# Side-chain recognition between a minibinder and a PaaI family thioesterase

The target is a bacterial PaaI family thioesterase.

Target sequence: MTELTTHIDPGSEDWPDFIKRHFGTVAFLRFMEVTVEETGPGTAVLSLPLRPEFANSYGIAHGGIAALFVDMAAGVALRTLKMTVVTVETTTTYLAPIPIEGVLRAEAQTLHQGRRILHAEVRLIAPDGVLAAVGRAIYTATGVDTGDYPARK

Starting minibinder: SEERAERLRASMRRVLASERDLSDEERAGVEEMIEDLDPEGLAQALTFALLFGVDLRELVRAWRASR

A model of the two together, with the target as the first chain:
């Protein structure tokens, strides 16, 4: 099967579109369009534009989208602490339906920073301001070094 | 907004400060990028650095190529 070659004129793109294409993000990541809006020590705020493609059979965002967004937000919060970590567990508790329009906001914070075990909490805020889900993530530290992020390859 | 831009710059500078393997010249390049990008560009740079693990040197190279 011949893959369709993407030919885009780089000189006509603005920076946000150029960086997405230049680093060759996988289709899933480009599909989600998650953005990191703010960070602090052990904290992160992310945004996810909601789209009809996220809908389950009931017309609200699929729970898997929320669960993945929780994991992304917790991971970013922990990366602000300069730690290399491996996911042990993530959980998501769904409190209200998440619509398929507007922006879903994730607010992540580190609850516990031990030498080996890290806990983060994530709150998902629906476009109308309602707390739609709460997530928790447990990670184990595999090494602590400033600026070390797991590389792909 | 200007407030959003300042939050994003602060976040990017925190990332830069945490990097221990950058030369002085490489750090200056990152600072130039941070000062040049508008809020949307800063948000994308921050996202690729923290969510997707892209090296700051790679981001600067991409930024220079896009100019």
């Amino acid at each position: 099967m011949t893959e369709l070659t993407t030919h885009i004129d780089p000189g006509s793109e603005d920076w946000p579109d150029f960086i997405k294409r230049h680093f060759g993000t996988v289709a899933f990541l480009r599909f989600m369009e998650v953005t990191v809006e703010e960070t602090g020590p052990g904290t992160a705020v992310l945004s996810l534009p909601l789209r009809p493609e996220f809908a389950n059979s009931y017309g609200i965002a699929h729970g898997g989208i929320a669960a993945l967004f929780v994991d992304m937000a917790a991971g970013v919060a922990l990366r602000t602490l300069k730690m290399t970590v491996v996911t042990v567990e993530t959980t998501t508790t769904y409190l209200a339906p998440i619509p398929i329009e507007g922006v879903l906001r994730a607010e992540a914070q580190t609850l516990h920073q031990g030498r080996r075990i890290l806990h983060a909490e994530v709150r998902l805020i629906a476009p109308d301001g309602v707390l739609a889900a709460v997530g928790r993530a447990i990670y184990t530290a595999t090494g602590v070094d400033t600026g070390d992020y797991p590389a792909r390859k | 907004s200007e407030e959003r831009a300042e939050r994003l710059r602060a976040s990017m500078r925190r990332v830069l400060a945490s990097e221990r393997d950058l030369s002085d010249e490489e750090r200056a390049g990152v600072e130039e990028m941070i000062e040049d990008l508008d809020p949307e560009g800063l948000a994308q740079a921050l996202t690729f650095a923290l969510l997707f693990g892209v090296d700051l040197r790679e981001l600067v190279r991409a930024w220079r190529a896009s100019r």

All structures here are predicted, and every verdict on binding is computed from them rather than measured.

## Helices 3 and 4 beside the target's N-terminal region

The first mutant combines R20M and F48H, and ranks lower than the starting design. In the parent, Phe48 on binder helix 3 lies against target Ile19, Lys20 and Phe23, while the loop residue Arg20 has no steady partner. The mutant cannot be placed reliably on the target. A smaller, more polar ring probably suits this hydrophobic patch poorly, although the two mutations are not separated.

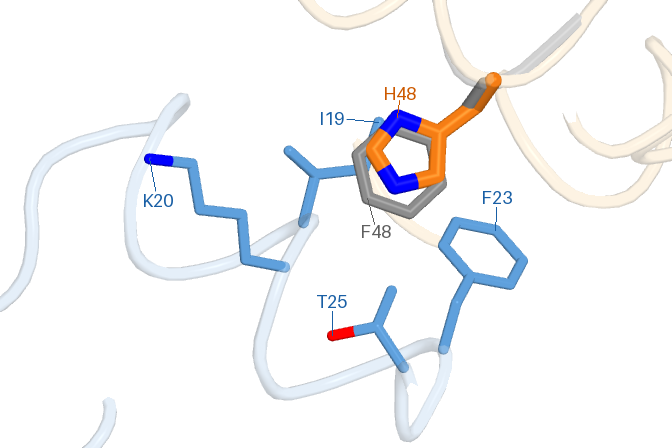
F48H laid onto the parent's pose, with the old side chain in gray, the new one in orange and target Ile19, Lys20, Phe23 and Thr25 in blue. Dashes in these pictures mark polar contacts in a single prediction; the text counts only contacts that most of the models share.

S66F, near the end of helix 4, is predicted to stabilize the complex. Serine touches only target Phe18, whereas phenylalanine also reaches Asp14 and Trp15, plausibly covering aromatic surface that the short side chain leaves exposed. This mutant becomes the parent.

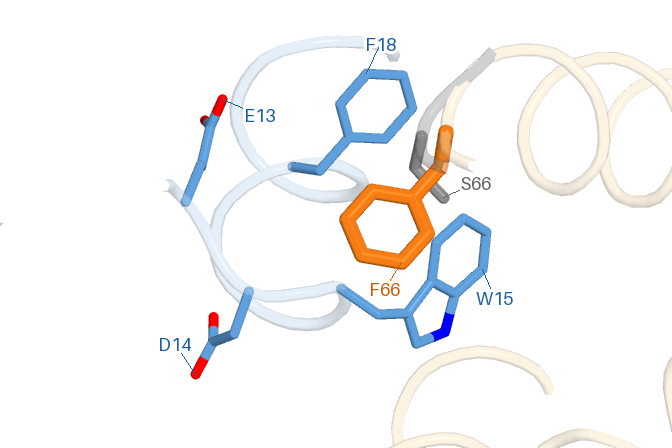
S66F beside target Asp14, Trp15 and Phe18.

## The central face of helix 3

With L46H, predicted affinity is lower. Leu46 rests on Val36 in a target strand; histidine keeps that contact, hydrogen-bonds to the Val36 backbone and reaches Glu38. On binder helix 1, however, Arg7 stops packing against target Glu38, and Arg14 leaves target Gly40 and Pro41. These losses may outweigh the new bond in this parent, and Leu46 stays.

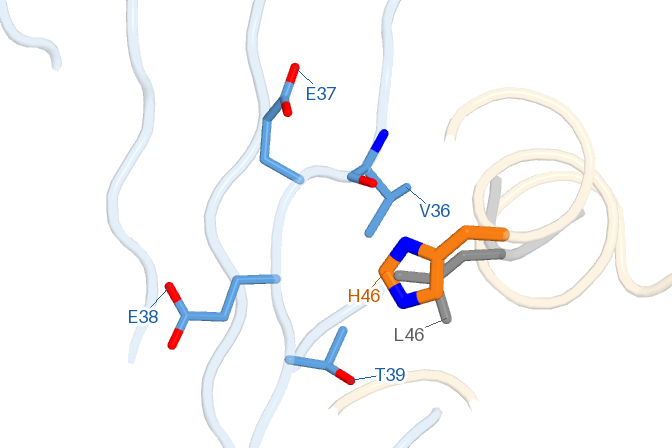
L46H beside target Val36, Glu37, Glu38 and Thr39.

The double mutant R7N, L51F comes out behind in the prediction. Asn7 still touches target Glu38 but, being neutral, cannot keep the salt bridge. Phe51 retains leucine's contacts with target Met72 and Val76 and loses Val34. Either the missing charge or the fit of the rigid ring could be responsible.

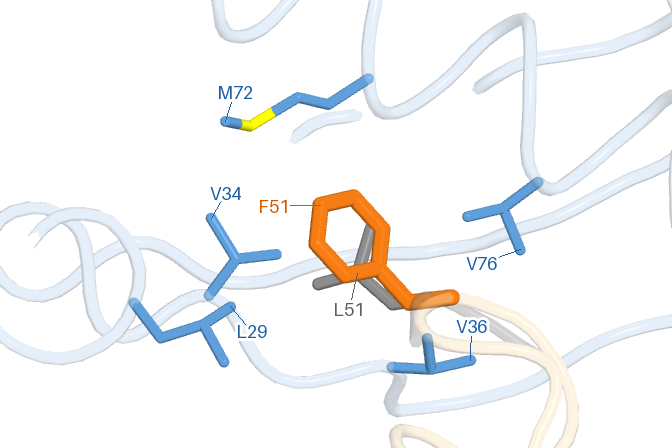
L51F among target Leu29, Val34, Val36, Met72 and Val76.

Together, F48R and E58Y are predicted to destabilize the complex severely. In the parent, Phe48 lies on target Ile19, Lys20, Phe23 and Thr25, and Glu58 meets the same Phe23 from helix 4. No dependable binding geometry emerges for the mutant. Both polar replacements of Phe48 thus accompany the loss of a defined pose, suggesting a need for a hydrophobic side chain, though neither is tested alone.

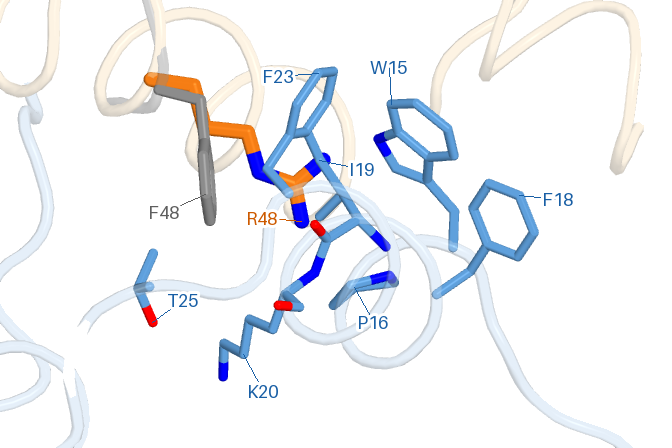
F48R laid onto the parent's pose near target Ile19, Lys20, Phe23 and Thr25.

The predicted effect of L50M is positive. Leucine contacts target Thr39, Val76 and Arg79; methionine lies against Arg79 and Thr80, keeping the hydrogen bond from its own backbone to Arg79. Binder Ser11 meanwhile loses its bond to the target Thr39 side chain. The longer, flexible methionine may follow the target helix more comfortably, although the contacts show no obvious net gain. Met50 joins Phe66 in the parent.

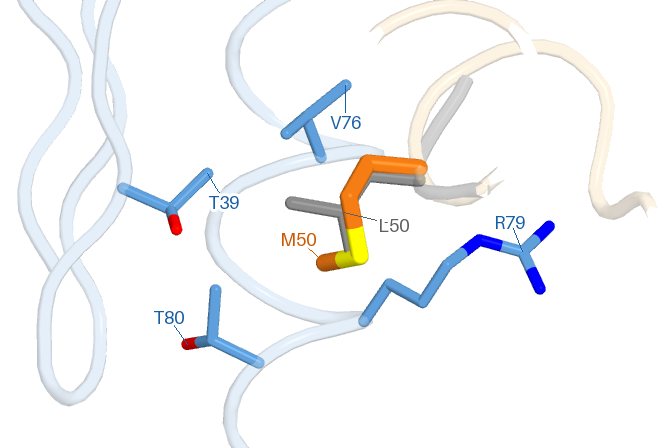
L50M beside target Thr39, Val76, Arg79 and Thr80.

F52Q ranks far lower. Phe52 makes a nonpolar contact with target Leu29, and with glutamine in its place the binder's position becomes uncertain. Loss of hydrophobic packing may be costly with the rest of helix 3 as it stands in this parent, which keeps Phe52.

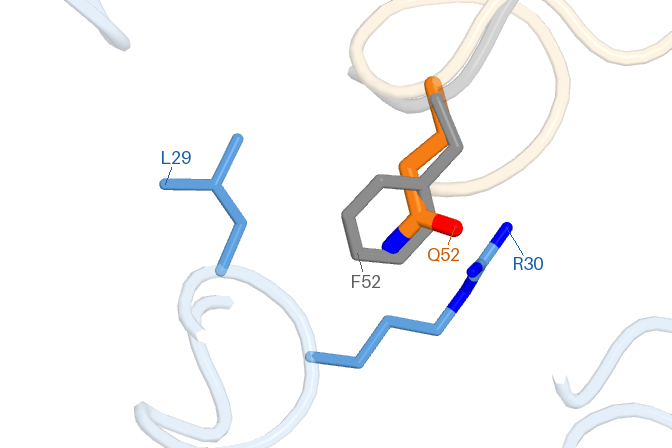
F52Q laid onto the parent's pose beside target Leu29 and Arg30.

## The N-terminal end of helix 3

G41W has a strongly negative predicted effect. The backbone of binder Gly41 hydrogen-bonds to target Trp15, and the mutant has no well-defined bound pose. So close an approach probably leaves no room for an indole ring.

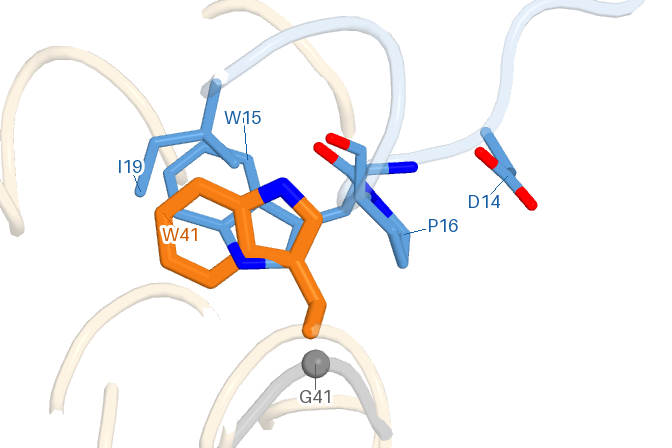
G41W laid onto the parent's pose near target Asp14, Trp15, Pro16 and Ile19.

For A43Y, predicted affinity is much lower. Ala43 only grazes target Thr35 and Val36, yet with tyrosine the binder cannot be docked with confidence. Light contact need not mean spare room, and the large ring may collide with the strand. Gly41 and Ala43 both remain.

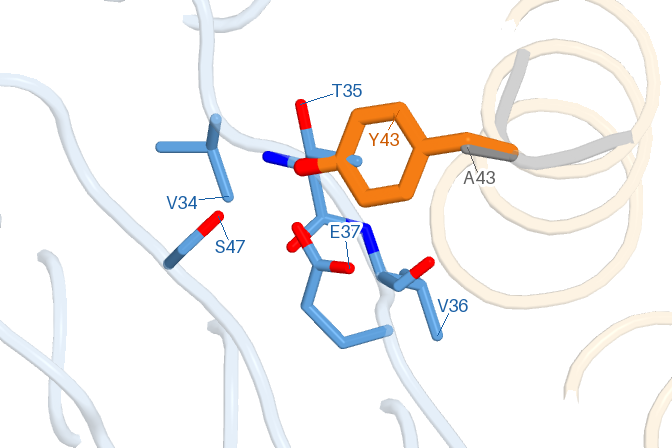
A43Y laid onto the parent's pose near target Val34, Thr35, Val36 and Glu37.

## Helix 1 and the following loop

The mutant carrying S11Q and R20G comes out far behind in the prediction. Gln11 preserves serine's contacts with target Glu38 and Thr39, including the bond to the Thr39 backbone, and adds one to its side chain. Gly20 brushes target Arg152, where arginine brushes both Arg152 and Lys153. Elsewhere, binder Leu8 and Arg14 lose their packing against target Glu37 and Gly40, respectively. Glutamine may displace helix 1, or glycine may loosen the loop; neither mutation is kept.

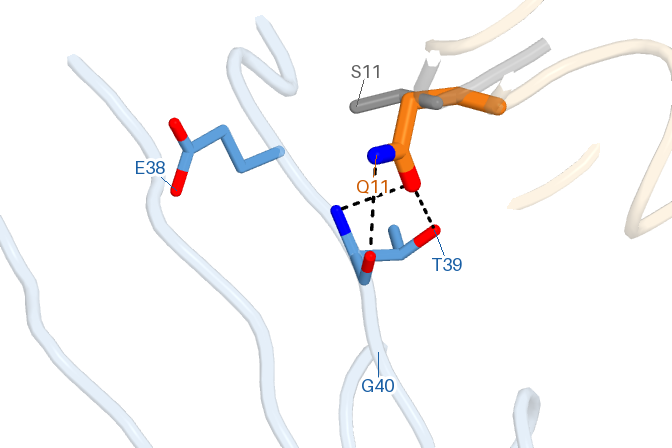
S11Q beside target Glu38, Thr39 and Gly40.

R20W leaves predicted affinity essentially unchanged. Tryptophan settles against target Thr146 and Gly147, in place of arginine's glancing contacts with the target's C-terminus. Packing on this peripheral loop appears to be worth little, and the parent retains Arg20.

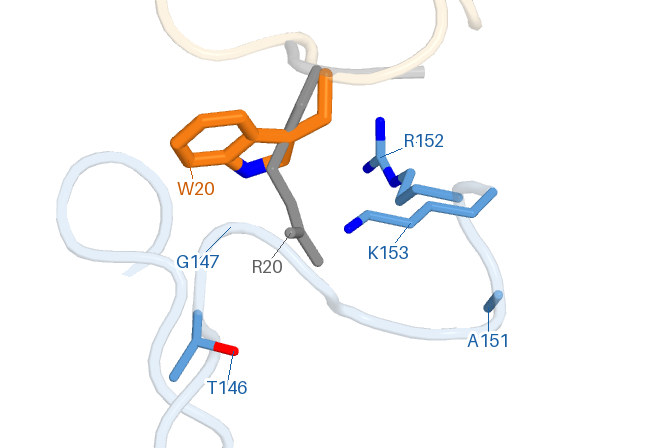
R20W near target Thr146, Gly147, Arg152 and Lys153.

## The C-terminal part of helix 4

A65S is neutral in the prediction. Alanine and serine both merely skim target Phe18, so the added hydroxyl seems to have little to gain or disturb. Ala65 stays.

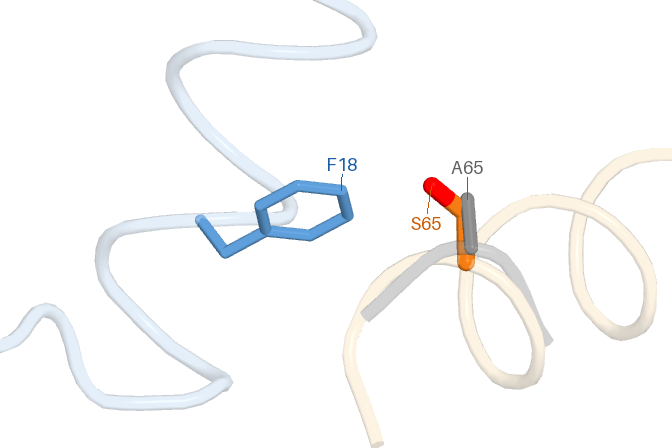
A65S beside target Phe18.

W63Y ranks about level with the parent. Tyrosine lies against target Trp15 as tryptophan does, which suggests that either aromatic ring can serve. Trp63 is retained.

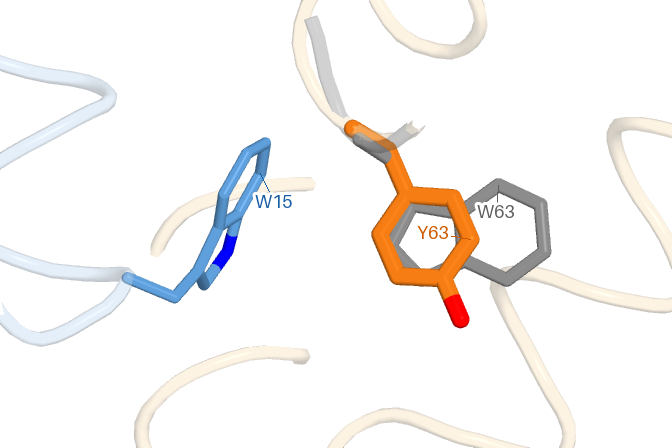
W63Y beside target Trp15.

## Helices 3 and 4 across the binding face

Combining L46H with F52Q is predicted to stabilize the complex. Where Leu46 touches only target Val36, His46 packs against Val36, Glu38 and Thr39 and hydrogen-bonds to both the Val36 backbone and Thr39. Gln52 keeps phenylalanine's contact with target Leu29. Binder Met50 gains target Val36 and Val76, and binder Glu40 gains target Pro16, while Arg7 gives up its packing and salt bridge with target Glu38. Both mutations pass into the parent.

Each of these mutations ranks lower when made singly, so context matters. This mutant differs from the F52Q single mutant only by His46, whose hold on the strand may make Phe52 dispensable. The earlier L46H mutant has Leu50 and Phe52 and lacks the histidine bond to Thr39. Met50 may help the ring settle, but its role cannot be separated from that of Gln52.

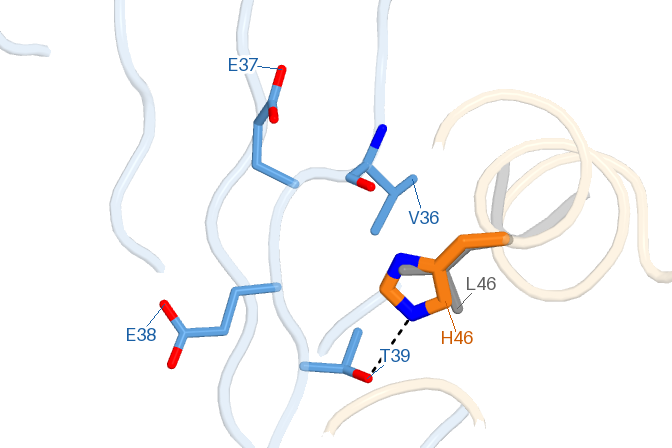
L46H beside target Val36, Glu37, Glu38 and Thr39.

F66S gives much lower predicted affinity. Phenylalanine's packing against target Asp14, Trp15 and Phe18 shrinks to a faint touch on Trp15. Binder Ala62 picks up target Phe18, but Glu40 loses target Pro16. The exchange has now been made alone in both directions, and both comparisons favor the ring, which stays.

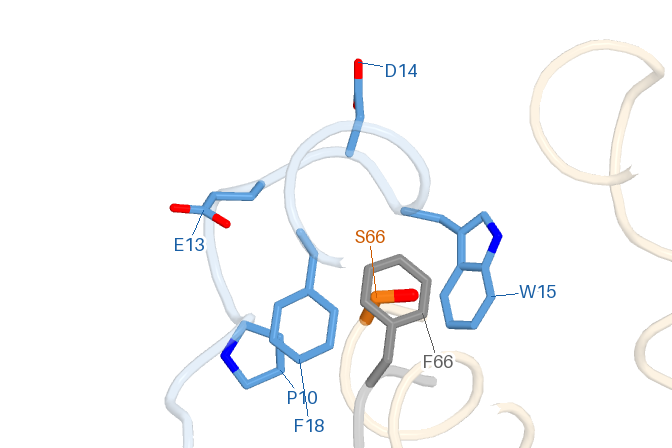
F66S near target Asp14, Trp15 and Phe18.

The pair Q44F and M50L ranks far lower than the parent. Gln44 lies along target Pro16, Ile19 and Lys20, and Met50 now spans target Val36, Thr39, Val76, Arg79 and Thr80; the mutant yields no trustworthy pose for comparison. Phenylalanine may crowd the target helix, and branched leucine may fit poorly beside His46, but their shares of the loss are unknown. Neither is adopted.

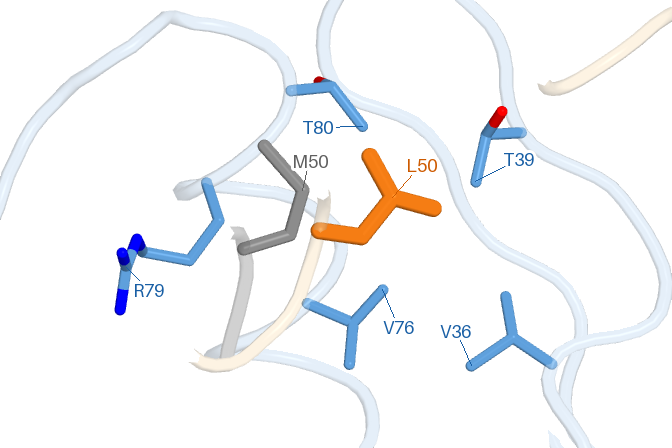
M50L laid onto the parent's pose among target Val36, Thr39, Val76, Arg79 and Thr80.

## The interface as a whole

The best design carries L46H, L50M, F52Q and S66F. It ranks far higher than the starting design, and its interface is predicted with confidence.

Final sequence: SEERAERLRASMRRVLASERDLSDEERAGVEEMIEDLDPEGLAQAHTFAMLQGVDLRELVRAWRAFR

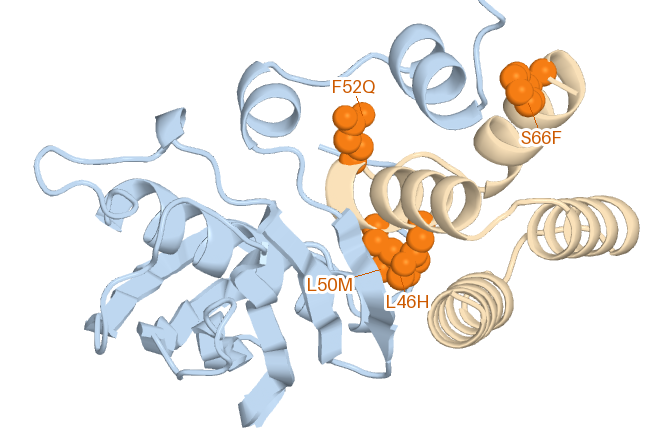
The final complex, with the target in pale blue, the binder in pale orange and the side chains that differ from the start as orange spheres.

The predictions favor a binder that covers the target's Trp15, Phe18, Ile19 and Phe23 with aromatic side chains. The evidence is clearest for binder Phe66 and less direct for Phe48, while position 63 accepts tryptophan or tyrosine. Between the target's Val36 strand and Val76 helix, they favor flexible methionine at binder position 50, with Leu51 retained beside it. Hydrogen-bonding His46 and polar Gln52 are favored only as a pair, in a design that already has Met50.

They argue against bulky rings at binder positions 41 and 43, and more tentatively against a ring at 44 or a polar side chain at 48. The single mutations tried at 20 and 65 offer no predicted gain, and an added hydrogen bond is no guarantee of one when packing is lost elsewhere.